The target was a helix-turn-helix domain containing protein from Microbacterium.

Target sequence: MDVKQVALPRATIQALIDGYHAGESTYRLAERFGILRNTVRDALRRHGVAVSGAKVQLLSEDDKAEIRERRQLGETIAALAYDFAVSPITIRRALR

Starting antibody Fv, with VH and VL each numbered sequentially: VH: QVQLQESGPGLVAPSQSLSITCTVSGFSLTDLRLNWVRQPPGKGLEWLGMIRNDDIINYNSALKSRLSISKDNSKSQVFLKMNSLHTDDTARYYCARNDSLRSIYWGQGTTVTVSS VL: DIVLTQSPASLSASVGETVTITCRASGNIKNRLAWYQQKQGKSPQLLVYYANKLADGVPSRFSGSGSGTQYSLKINSLQPDDFGSYYCQHTGPISTFGGGTKLEIK

Structure prediction before any mutation:
Amino acid sequence: MDVKQVALPRATIQALIDGYHAGESTYRLAERFGILRNTVRDALRRHGVAVSGAKVQLLSEDDKAEIRERRQLGETIAALAYDFAVSPITIRRALR
Amino acid sequence: QVQLQESGPGLVAPSQSLSITCTVSGFSLTDLRLNWVRQPPGKGLEWLGMIRNDDIINYNSALKSRLSISKDNSKSQVFLKMNSLHTDDTARYYCARNDSLRSIYWGQGTTVTVSS
Amino acid sequence: DIVLTQSPASLSASVGETVTITCRASGNIKNRLAWYQQKQGKSPQLLVYYANKLADGVPSRFSGSGSGTQYSLKINSLQPDDFGSYYCQHTGPISTFGGGTKLEIK
Repeated sequence: MDVKQVALPRATIQALIDGYHAGESTYRLAERFGILRNTVRDALRRHGVAVSGAKVQLLSEDDKAEIRERRQLGETIAALAYDFAVSPITIRRALR
Repeated sequence: QVQLQESGPGLVAPSQSLSITCTVSGFSLTDLRLNWVRQPPGKGLEWLGMIRNDDIINYNSALKSRLSISKDNSKSQVFLKMNSLHTDDTARYYCARNDSLRSIYWGQGTTVTVSS
Repeated sequence: DIVLTQSPASLSASVGETVTITCRASGNIKNRLAWYQQKQGKSPQLLVYYANKLADGVPSRFSGSGSGTQYSLKINSLQPDDFGSYYCQHTGPISTFGGGTKLEIK
């Protein structure tokens, strides 16, 4: 059974294309726009962009250790997300 | 125990490129953050860049156009490449792992001389 | 990138004296500042992290202070082993070092 995908706004699609050509991974773009990585990949491929299948890890174990320490020092999840260039969800996962 | 060892070309001519390898013992590179830092003779420390994971590489903005950091997880190696060398690029080059706010582990460094 | 202006560039002091080295940032770095000591011929060693926390094994005669754009490293009761160079570092996503302070003991 095919599932219809909601079309992304045209401005969003262009931003995905521009970001990918500038070197951002589909994982990074998904974080920035708050959408699924597969949605990013599929949108890029529909618009003729050759997309790598390689997996990307957003946070190393060293990153997570620093995140835990800065959280204990009182830094907010929002500040951490900004500095590590990931979503707040990704920060919350590192803290669990 | 984490061990970091830099290896590089020693002597390089101006206008050429240098490549330096940081070999890491005993850990997967996907677990690590690695920095490159250099120090010209008699001068201060200069941060060159950091690789946090496969996707995130941060560079010193003044040098970004000439720098490339990459890694090979299967060999536990991180690479620094610098193009269009000048004699001012003569320095001791270090790799360093900062595994938290309170810990940083340095290699011994390797000296690169850029001489015409 | 954040520019760190470290002062003084060099200083001489006697054993037993107290010295202060300063580091001024071009913007608010929110205590993400480290201090390093470097002995001649050696790799740098961490003294202070997060502006005012001592790294493990660092004697309590070292202390860091400051916030915002102004930070200091204080060394009380200088020992002969304290001479060398000192660097501040902003530890943000794009990192920078101060220009260094060479501490010579008379």

Every structure and binding effect described here was computed rather than measured.

## Mutant 1: CDR-H2

Swapped into the starting design, VH N53H and D54N boosted predicted binding. Like the asparagine before it, VH His53 hydrogen-bonded to the target backbone at Gln57 and Leu58, but in a shifted pose it rested against Leu59 and Ser60 instead of Leu58. VH Asn54 reached the backbone of target Leu58, plausibly because an amide can donate a hydrogen bond where aspartate cannot. This mutant became the baseline.

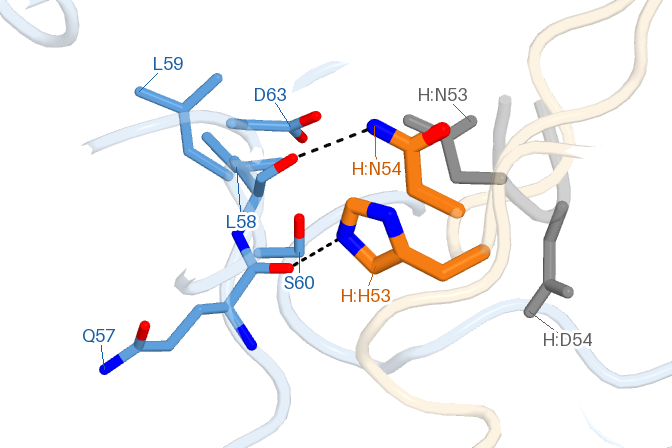
VH N53H and D54N beside target Gln57 to Ser60, with the old binder overlaid on the new pose (old side chains gray, new orange, target blue). These views use one predicted model apiece and draw its polar contacts as dashes; some don't hold up in repeat predictions, and the text doesn't count them.

## Mutant 2: CDR-H3 and CDR-L1

Carrying VH N98P, S100G and L101I with VL R32K, the binder improved in predicted binding. VL Lys32 formed salt bridges with target Glu75 and Asp83, whereas arginine had paired only with Asp83. The three VH positions kept essentially their old contacts, though proline and glycine may have altered the loop's conformational preferences. No swap could be credited alone, and all four were carried forward.

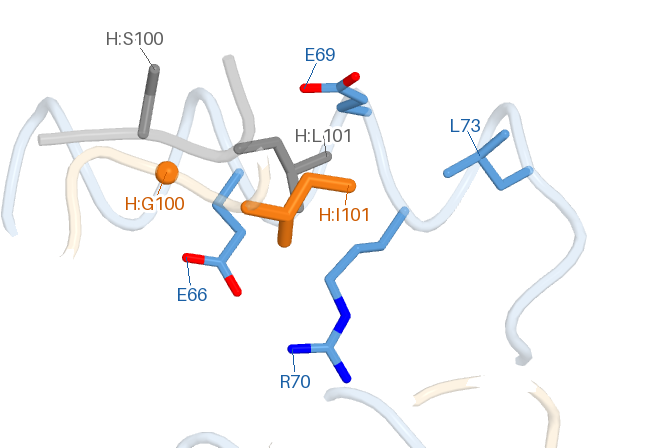
VH L101I and S100G beside target Glu66, Glu69 and Arg70.

## Mutant 3: CDR-H1

Following VH L32Y and L34I, the complex was predicted to be about equally stable. VH Tyr32 lay against target Asp62, where leucine had made no lasting contact, while VH position 34 stayed out of the interface. The pose moved and VH Asp31 lost its side-chain hydrogen bonds as new backbone bonds formed, perhaps an even trade. The baseline stayed.

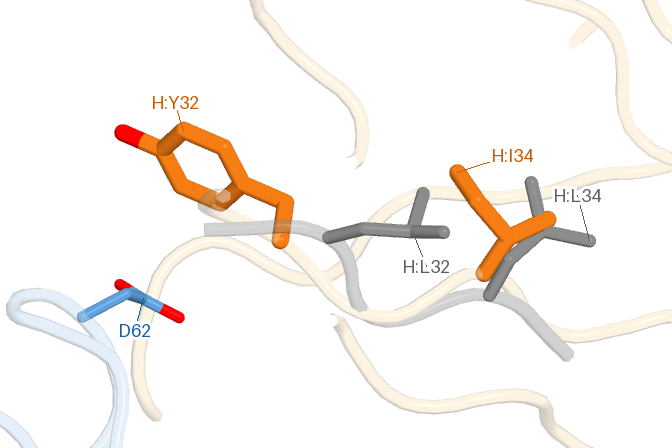
VH L32Y and L34I with target Asp62.

## Mutant 4: CDR-H2 and CDR-H3

Introduced into the baseline, VH I57A and D99E impaired predicted binding. Neither new residue held a contact with the target, and VH Glu99 even avoided the aspartate's close approach to target Asp62, so the local contacts did not explain the decline. Hydrogen bonds lost by VH Arg33 and Asn54 suggested an indirect effect. Both swaps were dropped.

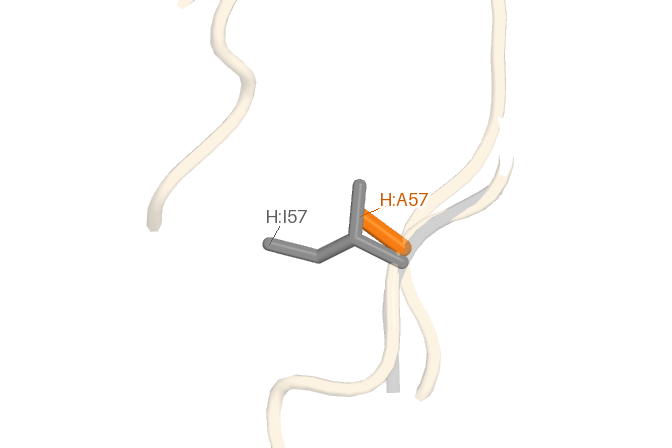
VH I57A, with the old binder overlaid on the new pose and no target residue near enough to draw.

## Mutant 5: CDR-H1, CDR-H2 and CDR-L1

With VH L34I, D55G and I57T plus VL K32R, the binder was predicted to bind far worse than the baseline. VH Gly55 had no side chain to replace the aspartate resting on target Ser25, and VL Arg32 gave up the salt bridge to target Glu75. The pose also shifted. Either loss could have contributed, and none of the swaps was kept.

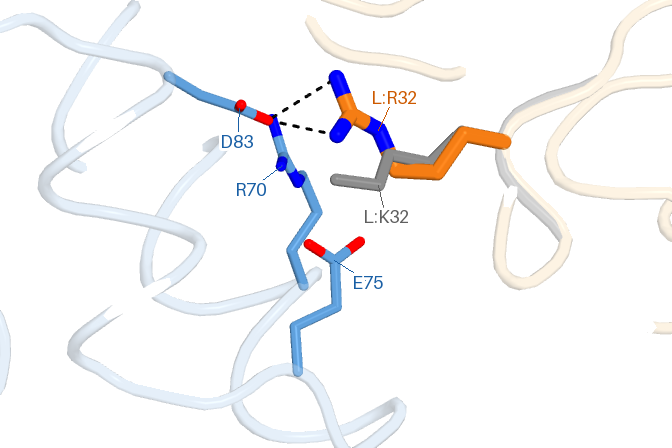
VL K32R near target Arg70, Glu75 and Asp83, with the old binder overlaid on the new pose.

## Mutant 6: CDR-H1 and the VL framework

After VH D31Q and VL Y49R, the modelled complex was far less stable. VH Gln31 left target Ser60 and Asp62 for Gln57, while VL Arg49 gained a salt bridge to target Glu66. Attractive as that pairing looked, the pose moved, VH Arg33 and Asn54 lost hydrogen bonds, and VH Arg102 no longer lay against target Glu69. The rearrangement apparently cost more than it returned, and the baseline stood.

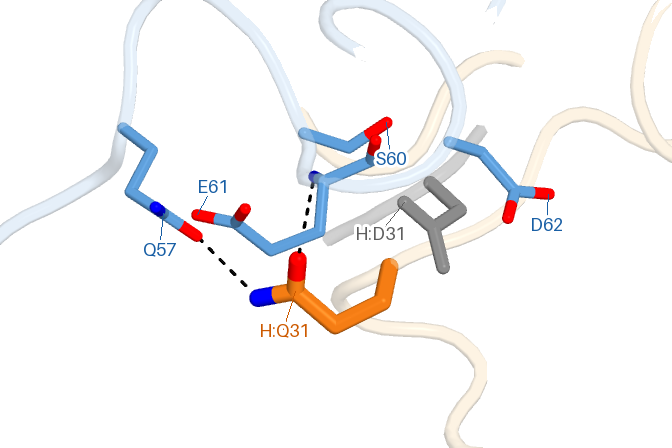
VH D31Q among target Gln57, Ser60, Glu61 and Asp62.

## Mutant 7: CDR-H1 and CDR-L2

Placed in the baseline, VH T30A and VL Y50S weakened predicted binding. VL Tyr50 had covered target Leu73 and Glu75 and hydrogen-bonded to the latter. Serine retained a hydroxyl but lacked the ring's reach, and only brushed Leu73. VH position 30 grazed target Ser60 either way, making the tyrosine the likelier loss. Neither swap was retained.

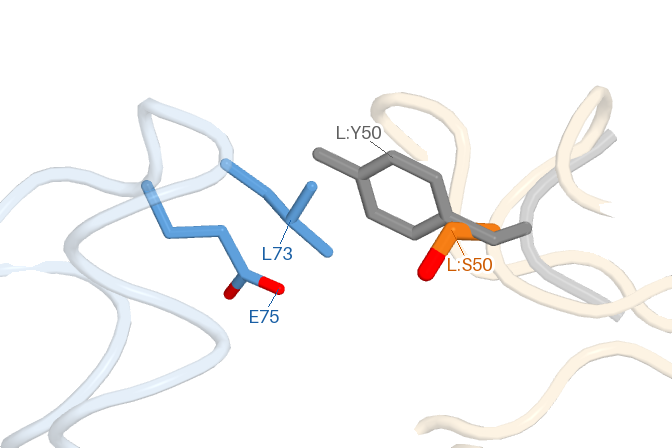
VL Y50S opposite target Leu73 and Glu75.

## Mutant 8: CDR-H1, CDR-H2 and CDR-L2

Bearing VH T30Q, H53R and I57L with VL Y50S, the binder was severely impaired in predicted binding. VH Arg53 abandoned the histidine's seat on target Leu59 and Ser60 for Asp63 and Phe84, and VH Gln30 hydrogen-bonded to target Gln57 in a shifted pose. VL Ser50 again lost the tyrosine's contacts. The new salt bridge to Asp63 did not appear to make up for the missing packing, so the baseline remained.

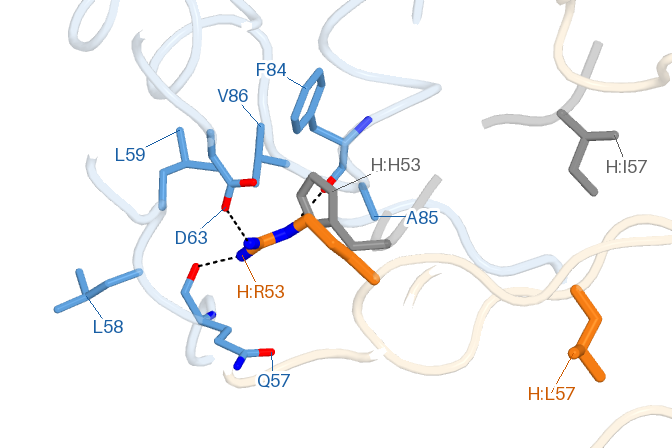
VH H53R and I57L near target Gln57, Leu59, Asp63 and Phe84.

## Mutant 9: CDR-H2, CDR-H3 and CDR-L1

Following VH I57T, G100S and I101L with VL K32R, the complex was computed to be less stable. VH Leu101 sat on target Glu66, Glu69 and Arg70 just as isoleucine had, and VH Ser100 lost only a glancing contact. The clearer losses were the salt bridge from VL position 32 to target Glu75 and the packing of VH Arg102 against target Glu69. The mutant was set aside.

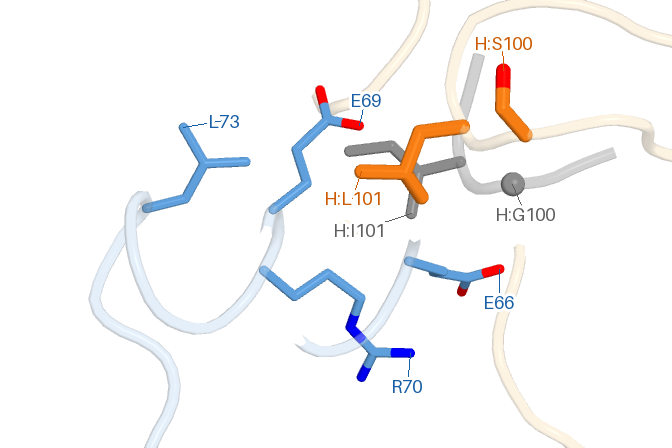
VH I101L and G100S against target Glu66, Glu69 and Arg70.

## Mutant 10: CDR-H1 and CDR-H3

Swapped into the baseline, VH L32Y, D99S, I101L and I104V strengthened predicted binding. VH Ser99 removed a negative charge next to target Asp62, and VH Tyr32 settled against that same residue. VH Leu101 kept the existing packing, while VH Val104 made no lasting contact. Since L32Y had brought no net gain in mutant 3, relief of charge repulsion was a plausible contributor, though it was not isolated. All four swaps entered the baseline.

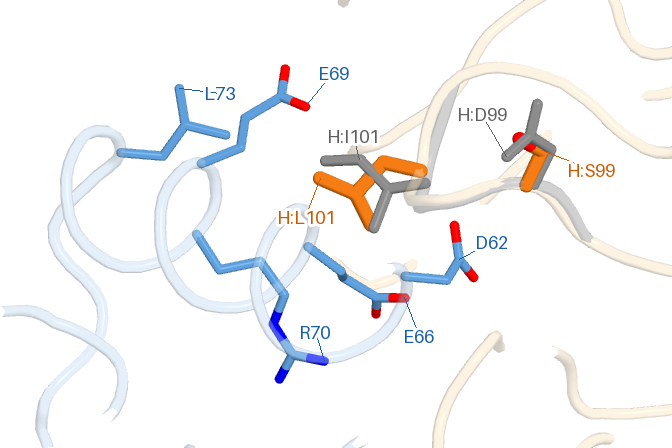
VH I101L and D99S near target Asp62, Glu66, Glu69 and Arg70, with the old binder overlaid on the new pose.

## Mutant 11: CDR-H2 and CDR-L3

Carrying VH H53V, N54V and I56Q with VL P93I, the binder was expected to bind less well than the baseline. The valines still touched target Ser60 and Leu58, but their hydrocarbon side chains could not reproduce the hydrogen bonds to the target backbone. VH Gln56 stayed peripheral, and VL Ile93 added contact with target Tyr82. Nonpolar contact seemed a poor substitute along this loop, and the swaps were discarded.

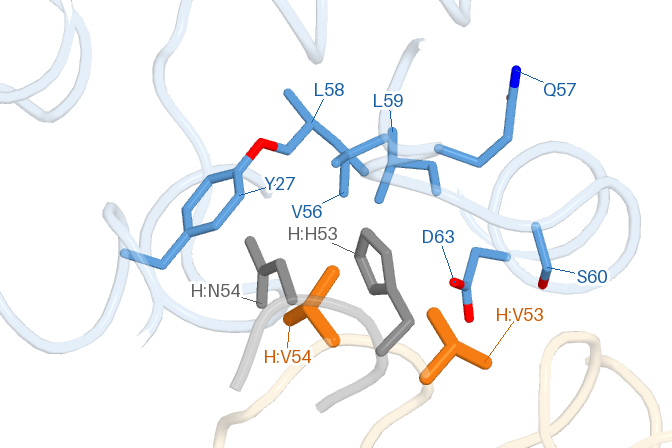
VH H53V and N54V along target Val56 to Ser60.

## Mutant 12: CDR-H1 and CDR-H2

After VH D31S and N54V, the modelled complex was about as stable as before. VH Ser31 preserved the hydrogen bond to target Ser60, which came from the binder's main chain. VH Val54 lost the bond to target Leu58, while VL Tyr49 gained one to target Glu69. The tolerance of valine here hinted that other swaps, perhaps H53V, had hurt mutant 11. The baseline was unchanged.

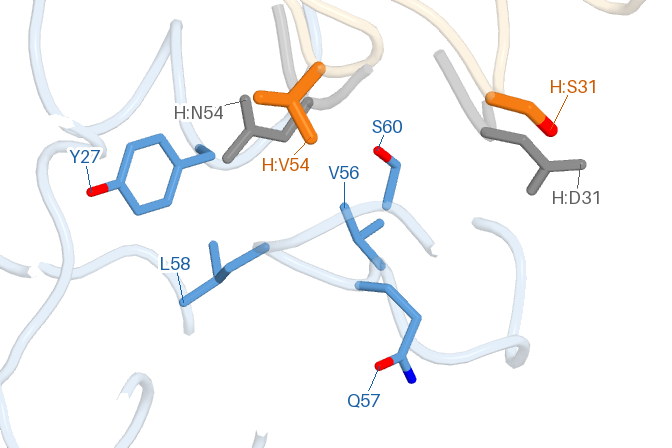
VH N54V and D31S near target Val56, Gln57, Leu58 and Ser60.

## Mutant 13: VH positions 33 and 99

Introduced into the baseline, VH R33H and S99T reduced predicted binding. VH Arg33 had bridged target Asp63 and Glu66, whereas the shorter, mostly neutral histidine managed only a hydrogen bond to Asp63. VH Thr99 skimmed target Asp62 as serine had, so the lost charge pairing was the probable cause. Neither swap went forward.

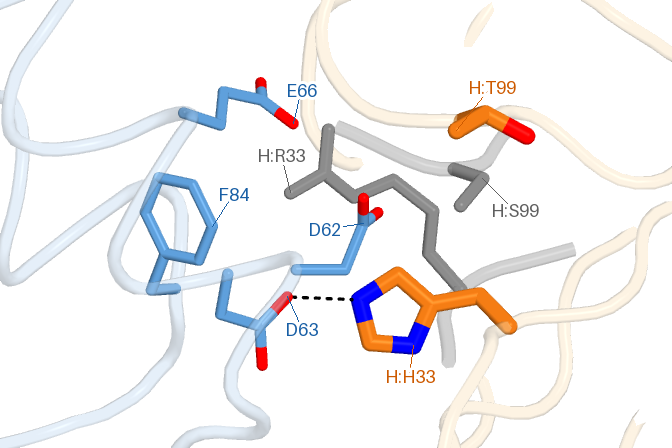
VH R33H and S99T facing target Asp62, Asp63 and Glu66.

## Mutant 14: all three VH loops

With VH Y32L, H53N, S99D and G100S, the binder fell far below the baseline in predicted binding. Target Asp62 lost both the ring of VH Tyr32 and the backbone hydrogen bond from VH Gly100, and again faced a like charge in VH Asp99. VH Asn53 held only the bond to target Gln57. New contacts, including a salt bridge from VH Arg97 to target Asp62, apparently could not compensate, and these reversions were dropped.

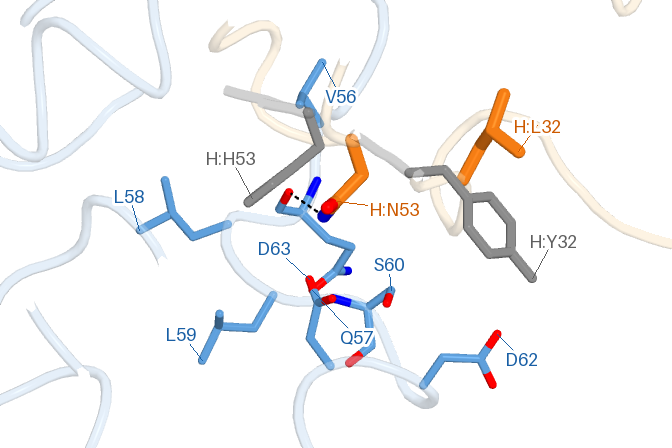
VH H53N and Y32L beside target Gln57, Leu59, Ser60 and Asp62.

## Mutant 15: two loops on each chain

Following VH R33H and G100L with VL K32Y and Y50F, the complex was predicted to be far less stable. The mutant could not be placed reliably on the target, so its contacts were unknown. Chemically, it lacked charges that had paired with target Asp63, Glu66, Glu75 and Asp83, as well as the hydroxyl that had bonded to Glu75, which may explain the decline. The baseline held.

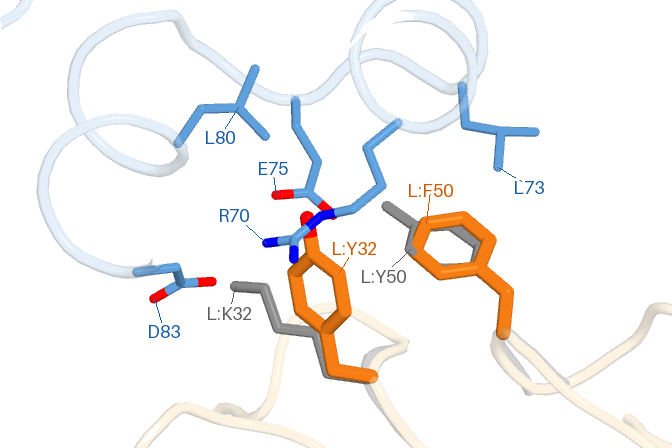
VL K32Y and Y50F, overlaid on the baseline pose, near target Leu73, Glu75 and Asp83.

## Mutant 16: VH positions 98 to 100 and VL position 32

Swapped into the baseline, VH P98N, S99D and G100S with VL K32R impaired predicted binding. VH Asp99 put negative charge back beside target Asp62, and VH Ser100 traded glycine's backbone bond to that residue for contact with target Glu66. VL Arg32 once more missed target Glu75. Any of these could have contributed, and the swaps were not kept.

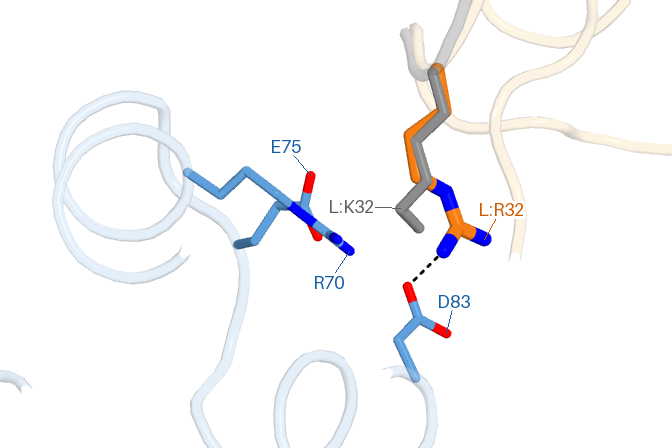
VL K32R beside target Arg70, Glu75 and Asp83.

## The final design

Mutant 10 was the best overall, with far better predicted binding than the start and a moderately confident interface model. It carried VH L32Y, N53H, D54N, N98P, D99S, S100G and I104V, plus VL R32K. VH position 101 had returned to leucine.

Final sequence: VH: QVQLQESGPGLVAPSQSLSITCTVSGFSLTDYRLNWVRQPPGKGLEWLGMIRHNDIINYNSALKSRLSISKDNSKSQVFLKMNSLHTDDTARYYCARPSGLRSVYWGQGTTVTVSS VL: DIVLTQSPASLSASVGETVTITCRASGNIKNKLAWYQQKQGKSPQLLVYYANKLADGVPSRFSGSGSGTQYSLKINSLQPDDFGSYYCQHTGPISTFGGGTKLEIK

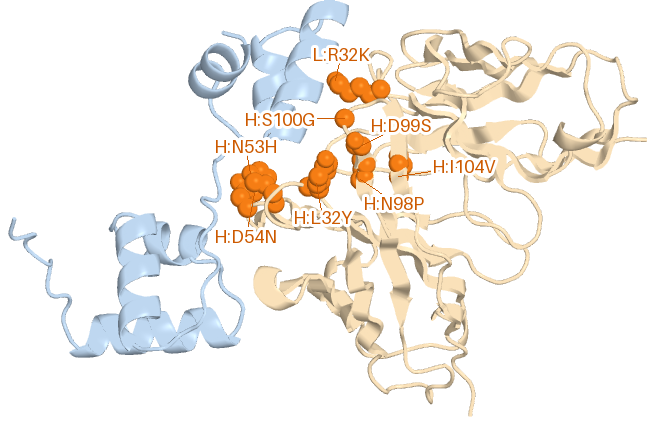
The whole final complex, with the target pale blue, the binder pale orange and side chains that differ from the start as orange spheres.

## What the target wanted

The predictions favored well-placed positive charges against the target's acidic surface: VH Arg33 at Asp63 and Glu66, and lysine rather than arginine at VL position 32 for Glu75 and Asp83. VH Arg52 and Arg102 also paired with target Asp63 and Glu69, respectively, but were never varied. Around target Asp62, the preferred combination was neutral, with VH Tyr32, Ser99 and Gly100.

Elsewhere, the models favored rings that both packed and hydrogen-bonded, namely VH His53 along target Gln57 to Ser60 and VL Tyr50 over target Leu73 and Glu75. Leucine and isoleucine made the same contacts at VH position 101, and VH positions 31 and 54 allowed some variation.

The predictions argued against shrinking those rings, removing the established positive charges, or placing an acid at VH position 99, and new salt bridges did not rescue mutants that lost other contacts. Because the swaps always came in groups, each single-position preference remained an inference.